Mutating a minibinder against a GntR family regulator

A tryptophan near the target's C-terminus stands out at a site otherwise made up largely of charged helical residues, short strands and arginine-bearing loops. The target is a GntR family transcriptional regulator from Sphingobacteriaceae, possibly just one domain of it, and the binder is a helical miniprotein of 78 residues. Nothing here is measured: every structure and outcome comes from computation.

Target sequence: MFPYKNVINIDKDSKMAVYIQIANAIVNGIRNGTLKAGTHLPGSRELARILSVHRKTVIAAYDELDAQGWINIFPRRYVAVSERIPSLNPRKWNPQTA

Starting binder: SVMRILIRLYRIFIRGIENGDFDLALEAGRTAKRLKYRAIMSTEDERFRSFLKNFYSRVTRMLRPLLEESFDEMEENQ

Modelled complex:
Amino acid sequence: MFPYKNVINIDKDSKMAVYIQIANAIVNGIRNGTLKAGTHLPGSRELARILSVHRKTVIAAYDELDAQGWINIFPRRYVAVSERIPSLNPRKWNPQTA
Amino acid sequence: SVMRILIRLYRIFIRGIENGDFDLALEAGRTAKRLKYRAIMSTEDERFRSFLKNFYSRVTRMLRPLLEESFDEMEENQ
């Protein structure tokens, strides 16, 4: 099992939004191969408990990862690492603001 | 064109919400967000990029309650 608590180090004093920190850490796990294609991710409540963050912060991170194509949200079923990993490096990436 | 596809996806998204077809709305909204994300990354036109970002933000805001309900149902079976 991917060690979310040990790998995702949230800095609440950072200028970077926490949901972006979570998303970036998950992307790093996917890119370095520790989170393999098709791996199921925890539900939003479970990951929120593991990371001591609000559930809505996890949903925002998953929404961003899905929009970028790193994971797939299968409605009412599960969330999993995409079988087709993105290779795009954004020229001018600007994080989604809600 | 990308804009034409986005407009069609947005219409499907809105119709899904209006008809209570939340599976259709989720799928159309998520597809539109992925296409907008790719378009934002590939355009050099700052006005078009700004338009896409605003549109992306609006779709995200409207989509979020549906995602929350989806996660509620997903985790109710856990």
């Amino acid at each position: 099992m991917f060690p979310y608590k040990n790998v995702i180090n949230i800095d609440k004093d950072s200028k970077m939004a926490v949901y972006i920190q979570i998303a970036n850490a998950i992307v790093n796990g996917i890119r370095n191969g520790t989170l393999k294609a098709g791996t199921h991710l925890p539900g939003s409540r479970e990951l929120a408990r593991i990371l001591s963050v609000h559930r809505k912060t996890v949903i925002a991170a998953y929404d961003e990862l899905d929009a970028q194509g790193w994971i797939n949200i299968f409605p009412r079923r599960y969330v999993a690492v995409s079988e087709r990993i993105p290779s795009l490096n954004p020229r001018k990436w600007n994080p989604q603001t809600a | 064109s990308v804009m034409r596809i986005l407009i069609r996806l947005y219409r499907i998204f809105i119709r899904g919400i209006e008809n209570g077809d939340f599976d259709l709305a989720l799928e159309a909204g998520r597809t539109a967000k992925r296409l907008k994300y790719r378009a934002i990354m590939s355009t050099e036109d700052e006005r078009f990029r700004s338009f896409l970002k605003n549109f992306y933000s609006r779709v995200t805001r409207m989509l979020r309650p549906l995602l929350e309900e989806s996660f509620d149902e997903m985790e109710e079976n856990q």

Binder helix 2 runs past target D66, A67 and that tryptophan, W93. Helix 3 crosses target I59 and D63 and ends near target R45, R55 and R76. All mutations are in the binder, and each design is compared with the parent, meaning the best design up to that point.

1. Y56→I with E75→K is predicted to destabilize the complex severely. In the parent, binder Y56 hydrogen bonds to target E64. Binder E75 lies against target G43, S44 and R45, hydrogen bonds to the S44 side chain and the S44 and R45 backbone, and forms salt bridges with R45 and R55. The mutant has no reliable docked model. Lysine would bring positive charge to those arginines and isoleucine lacks the tyrosine hydroxyl, so either could contribute.

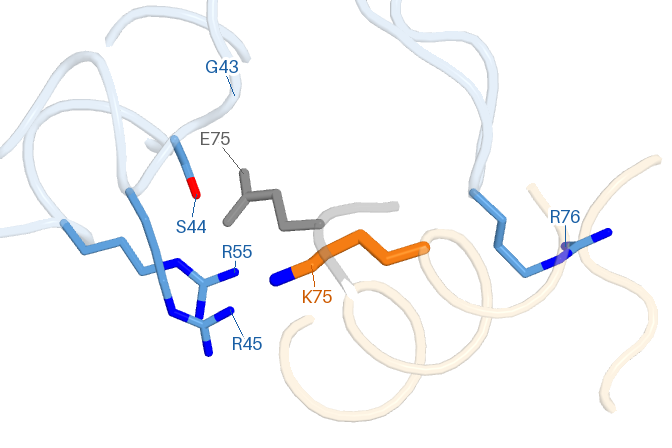
E75→K overlaid on the parent's pose near target S44, R45 and R55, with the old side chain gray, the new one orange and target residues blue. Throughout, dashed lines are the polar contacts of just the one model drawn; a bond that most other predictions lack is treated as absent in the text.

2. S57→L, D72→S and E75→Y together score far below the parent. Binder S57 has no persistent target contact, but D72 and E75 each pair with target R45 and R55. This design cannot be placed on the target with confidence. Removing the carboxylates that face those arginines is a likely cause, though the mutations are not tested separately.

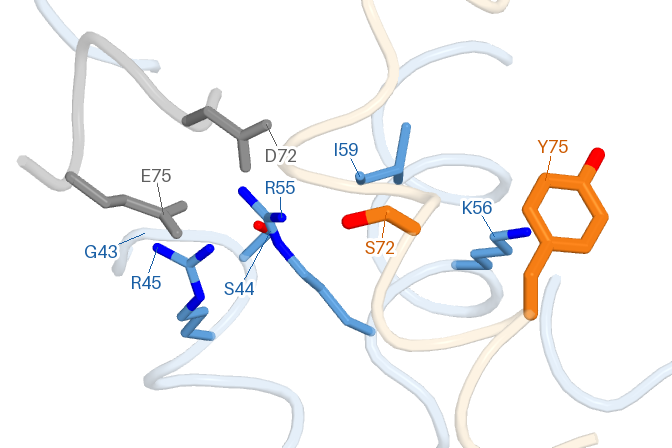
E75→Y and D72→S overlaid on the parent's pose, with target S44, R45, R55 and K56.

3. D23→E plus R34→M is expected to hurt. Binder D23 forms a salt bridge with target R76, whereas the longer E23 only grazes P75 and R76. Binder R34 pairs with target D66, hydrogen bonds to its backbone and to N72, and rests on A67; neutral M34 merely brushes A67. Nearby, binder R30 gains packing on target D66, but R30 and F71 both lose their hold on target I73. The lost charge pairs may explain the decline, with neither mutation singled out.

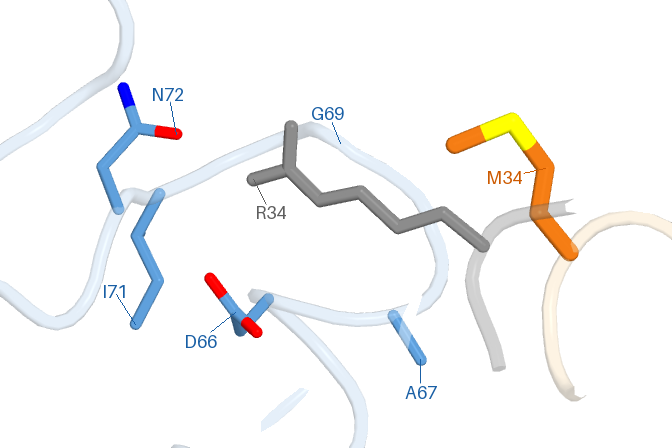
R34→M beside target D66, A67 and N72.

4. With R34→S, E44→F and L67→K, predicted binding is sharply reduced. No dependable pose emerges. Serine is too short and uncharged to reproduce binder R34's pairing with target D66, while binder E44 is a loop residue with no lasting contact. Binder L67 packs against target D63. Lysine might seem a good partner for that acid, but any benefit is invisible in this combination.

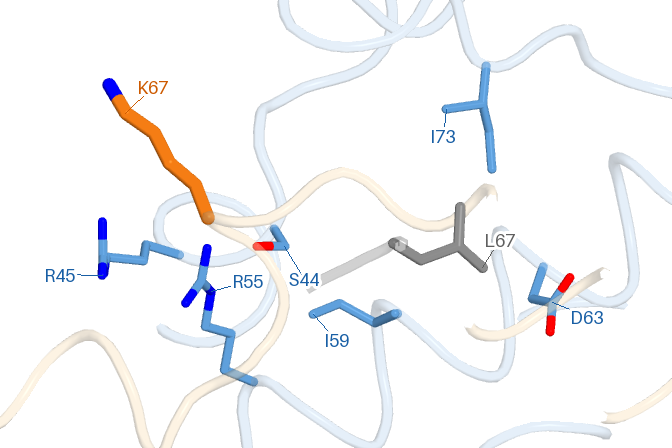
L67→K overlaid on the parent's pose, with target I59, D63 and I73.

5. R30→N with M41→F is predicted to be strongly deleterious. Binder R30 bridges to target D66, packs on I73 and hydrogen bonds to the I73 backbone; N30 makes only glancing contact with D63 and D66. Binder M41 lies on target K92 and W93, and F41 retains W93 alone. The loss at position 30 looks the greater, although this design cannot apportion the effect.

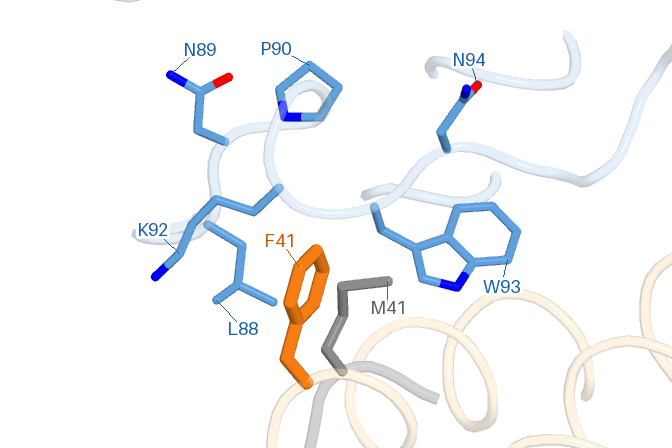
M41→F near target P90, K92 and W93.

6. E44→N and F71→V score well below the parent, a large drop. Binder E44 has no regular partner, whereas binder F71 sits among target S44, I59, Y62, I73 and V79, a mostly hydrophobic pocket. The mutant's position on the target is uncertain. Valine is hydrophobic too, but probably too small to fill the space of the ring, which makes it the likelier cause.

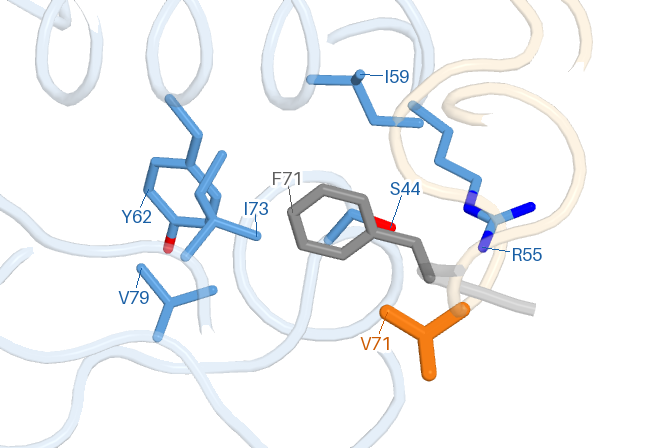
F71→V overlaid on the parent's pose among target I59, Y62, I73 and V79.

7. Combining L26→M, K33→L and R64→L is predicted to destabilize the complex. Binder L26 rests on target P75, a contact M26 fails to maintain. Binder K33 and R64 both form salt bridges with target D63. In their place, L33 scarcely reaches D63 and A67, and L64 packs on target I59 and A60. Binder K36 picks up a salt bridge to target E64 as binder Y56 loses its hydrogen bond there. The added hydrophobic contact apparently does not make up for the combined losses.

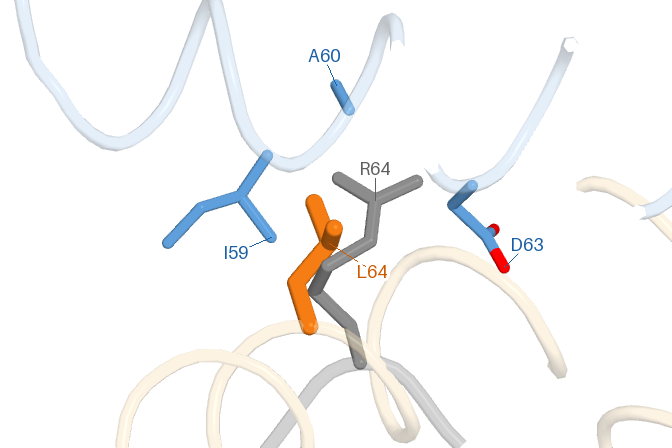
R64→L next to target I59, A60 and D63.

8. K33→R on its own is expected to hurt. Binder R33 keeps the salt bridge with target D63 but gives up the lysine's packing on target A67. Charge is therefore only part of the story: lysine presumably lays its aliphatic stem against the alanine in a way that neither arginine nor the earlier leucine matches.

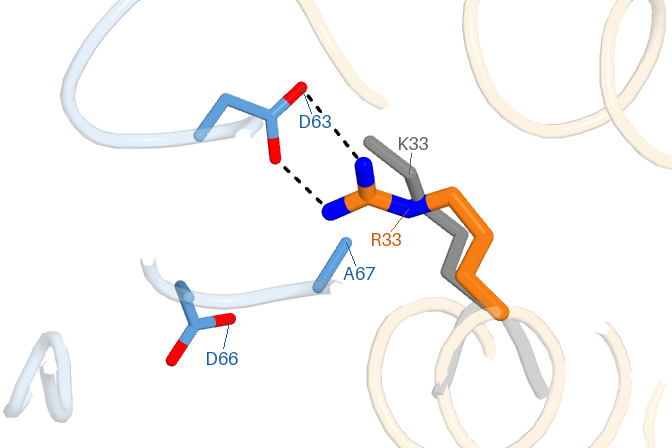
K33→R with target D63, D66 and A67.

9. R30→N alone leaves predicted binding greatly reduced. Again binder N30 only skims target D63 and D66, losing the arginine's D66 salt bridge and its packing and backbone hydrogen bond at target I73. Binder L67 gains contact with target I59, to little avail. This mutation is thus enough to produce a drop like that of design 5, likely because the position needs both reach and positive charge. The effect of M41→F remains unknown.

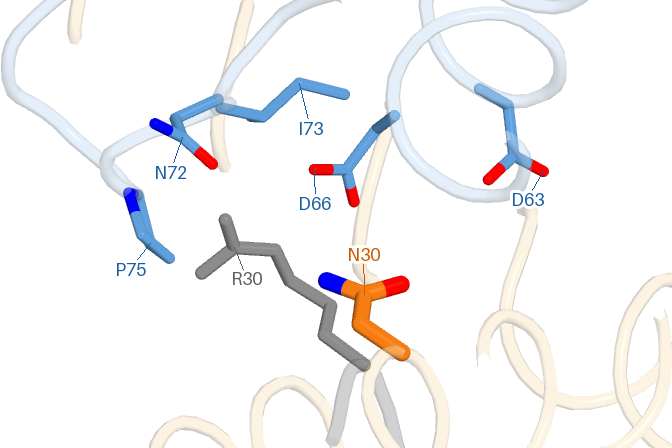
R30→N near target D63, D66 and I73.

10. R34→K is predicted to be beneficial. Binder K34 keeps the salt bridge to target D66 and packs on D66 and A67, while the arginine's hydrogen bonds to the D66 backbone and to N72 disappear. Those bonds seem dispensable. Taken with the methionine and serine designs, this suggests that positive charge is what counts here, with lysine perhaps fitting more snugly. This design becomes the parent.

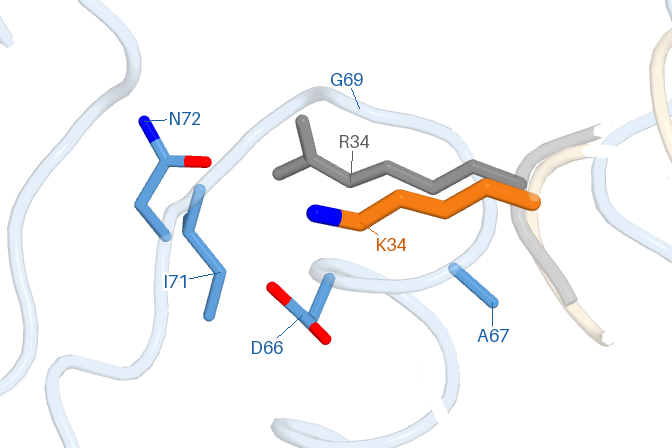
R34→K beside target D66, A67 and N72.

11. D23→Y, L67→T and E75→S are predicted to destabilize the complex heavily. No trustworthy pose is found. The mutations remove the acid facing target R76, shorten the side chain lying on target D63, and take away the glutamate that engages target S44, R45 and R55. Every replacement of binder E75 so far accompanies a large drop, but always alongside other mutations.

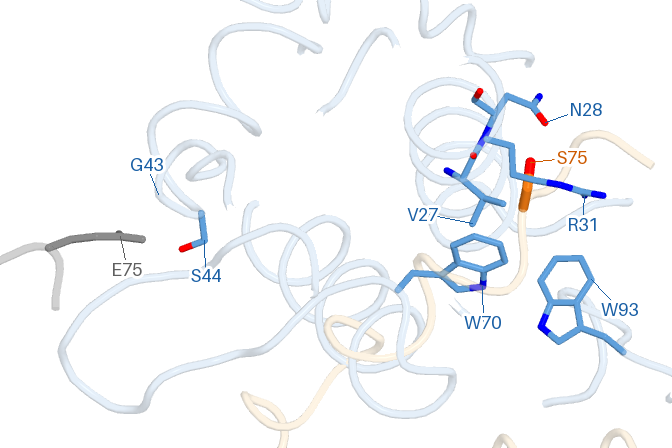
E75→S overlaid on the parent's pose, with target residues including R31, G43 and S44.

12. E44→D with S57→A scores above the parent. Neither binder position holds a steady contact with the target, before or after, so the contacts do not explain the gain. Alanine generally favors a helix more than serine does, and aspartate often suits loops, so an effect on the binder's own fold is possible. Both mutations are carried forward.

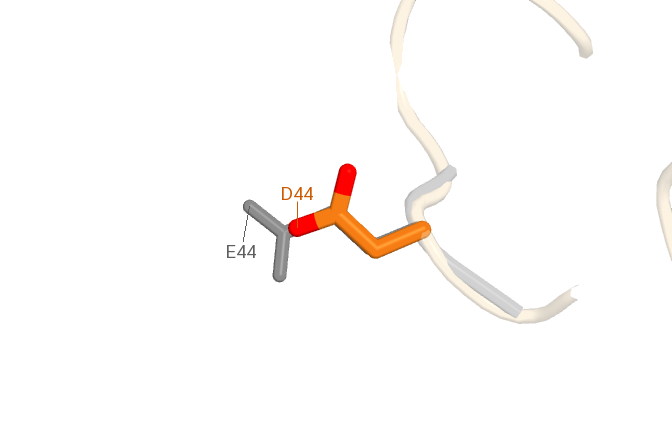
E44→D, with no target residue near enough to be drawn.

13. F71→D is expected to hurt badly. Without the binder's ring among target S44, I59, Y62, I73 and V79, no convincing docked arrangement remains. Aspartate would leave much of the pocket empty and bury a charge beside nonpolar residues. This single mutation, together with the earlier valine design, points to a need for a large hydrophobic side chain.

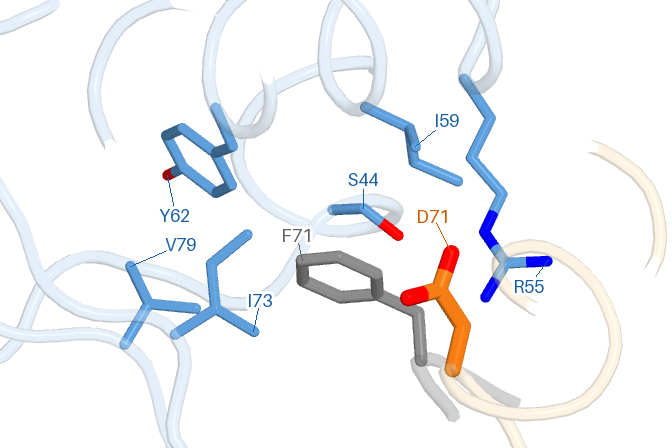
F71→D overlaid on the parent's pose among target I59, Y62, I73 and V79.

14. For I5→T, F51→D and M74→I, predicted binding is much reduced, and the docking is unresolved. Binder M74 lies along target R76, R77 and Y78, a stretch that branched isoleucine may follow less easily. Binder I5 and F51 make no sustained target contact, but an aspartate in place of F51 could disturb the binder's own packing. The cause may lie in the fold, the interface or both.

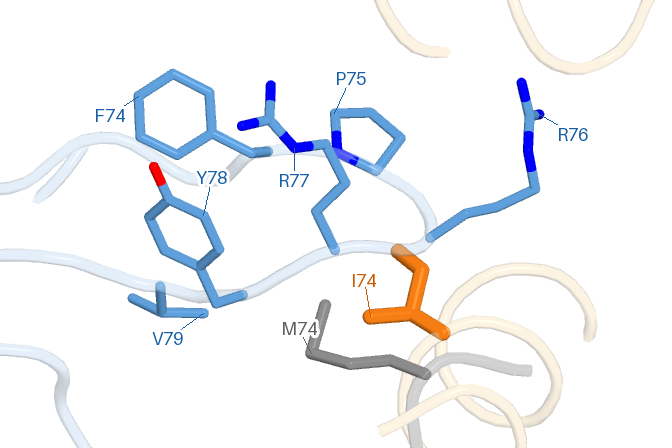
M74→I overlaid on the parent's pose along target R76, R77, Y78 and V79.

15. L67→E is predicted to be highly deleterious. In the current parent, binder L67 packs on target I59, D63 and I73; the mutant yields no credible pose. Glutamate would put a negative charge beside D63 and a polar group against the isoleucines. Since the lysine and threonine designs also fall far short, albeit with other mutations present, hydrophobic bulk appears to suit this spot.

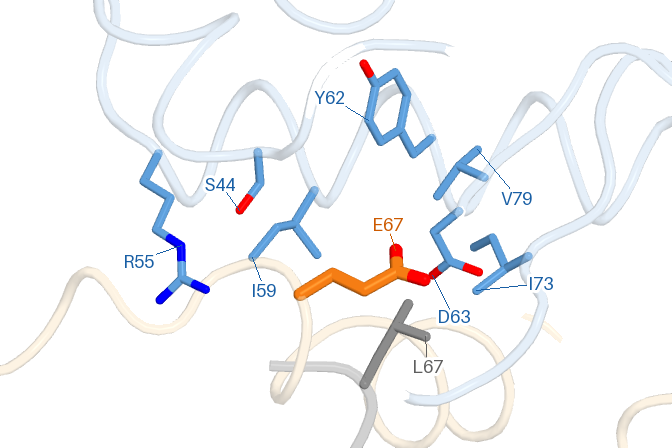
L67→E overlaid on the parent's pose near target I59, D63 and I73.

16. R64→E scores far below the parent. Binder R64 packs on target A60 and pairs with D63, and reversing its charge leaves no well-defined complex. Attraction to D63 probably turns into repulsion. That fits the milder decline of design 7, which puts a neutral leucine here among its other mutations.

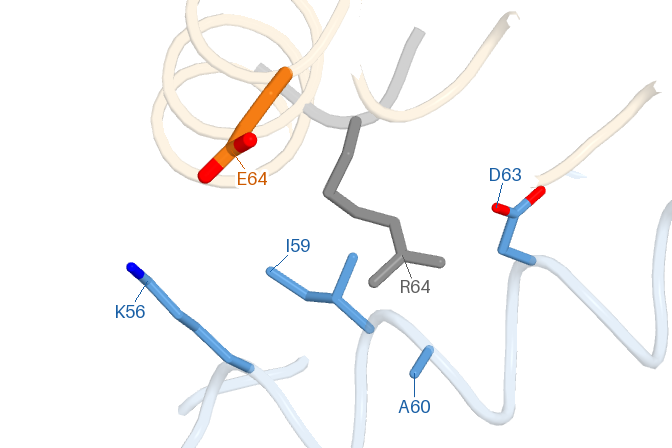
R64→E overlaid on the parent's pose beside target A60 and D63.

17. I5→T, K36→E and S70→A together are expected to help. Binder positions 5 and 36 have no consistent target contact in either form. Binder A70 keeps the serine's packing on target P75 but loses its hydrogen bond to the R76 backbone. Elsewhere, binder Y37, I40 and K53 gain packing on target W93, while Y37 gives up hydrogen bonds to target E64 and Q68 and contact with A67. Better coverage of the tryptophan may account for the gain, though no one mutation can be credited. All are kept, and their success makes I5→T an unlikely sole cause of the drop in design 14.

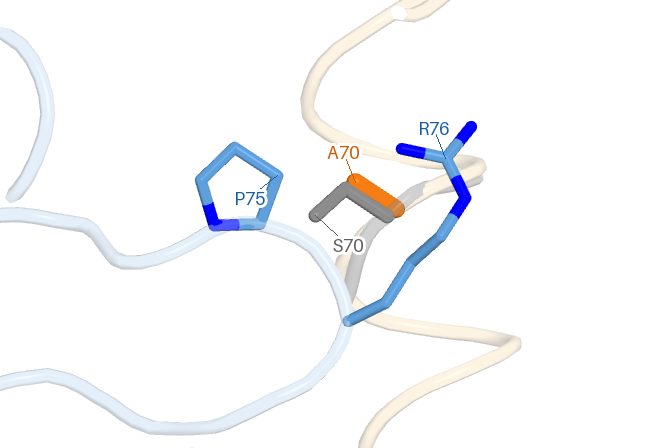
S70→A next to target P75 and R76.

Design 17 is the best overall. It carries I5→T, R34→K, K36→E, E44→D, S57→A and S70→A, scores far above the starting binder, and has a confidently predicted interface.

Final binder: SVMRTLIRLYRIFIRGIENGDFDLALEAGRTAKKLEYRAIMSTDDERFRSFLKNFYARVTRMLRPLLEEAFDEMEENQ

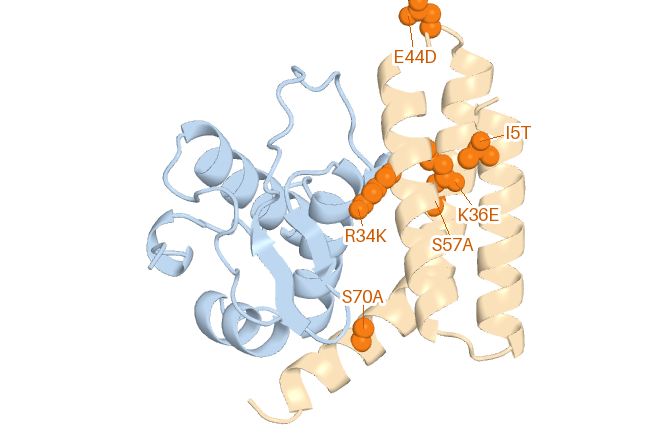
The whole final complex, with the target pale blue, the binder pale orange and side chains that differ from the start as orange spheres.

The predictions favor a binder that fills the hydrophobic pocket and matches the charges around it. Binder position 71 wants a large nonpolar ring, here phenylalanine, against target I59, Y62, I73 and V79, with a leucine beside it at 67. Target D63 and D66 call for basic partners: arginine at binder 30 and 64, and lysine in preference to arginine at 33 and 34.

The target's arginines appear to want acids, with binder D72 and E75 facing R45 and R55, and binder D23 and E73 facing R76. That support is less direct, since 23, 72 and 75 change only in combinations and 73 is untested. The final model also covers target W93 with binder Y37, I40, M41, K53 and Y56, and lays binder M74 along target R76 to Y78, though their individual contributions are unknown.

The predictions argue against a small or charged residue at binder 71, an acid at 64 or 67, a short neutral side chain at 30, and loss of the acids facing the target's arginines. They do not require keeping every hydrogen bond: those made by the original binder R34 and S70 are given up in designs whose predicted binding improves.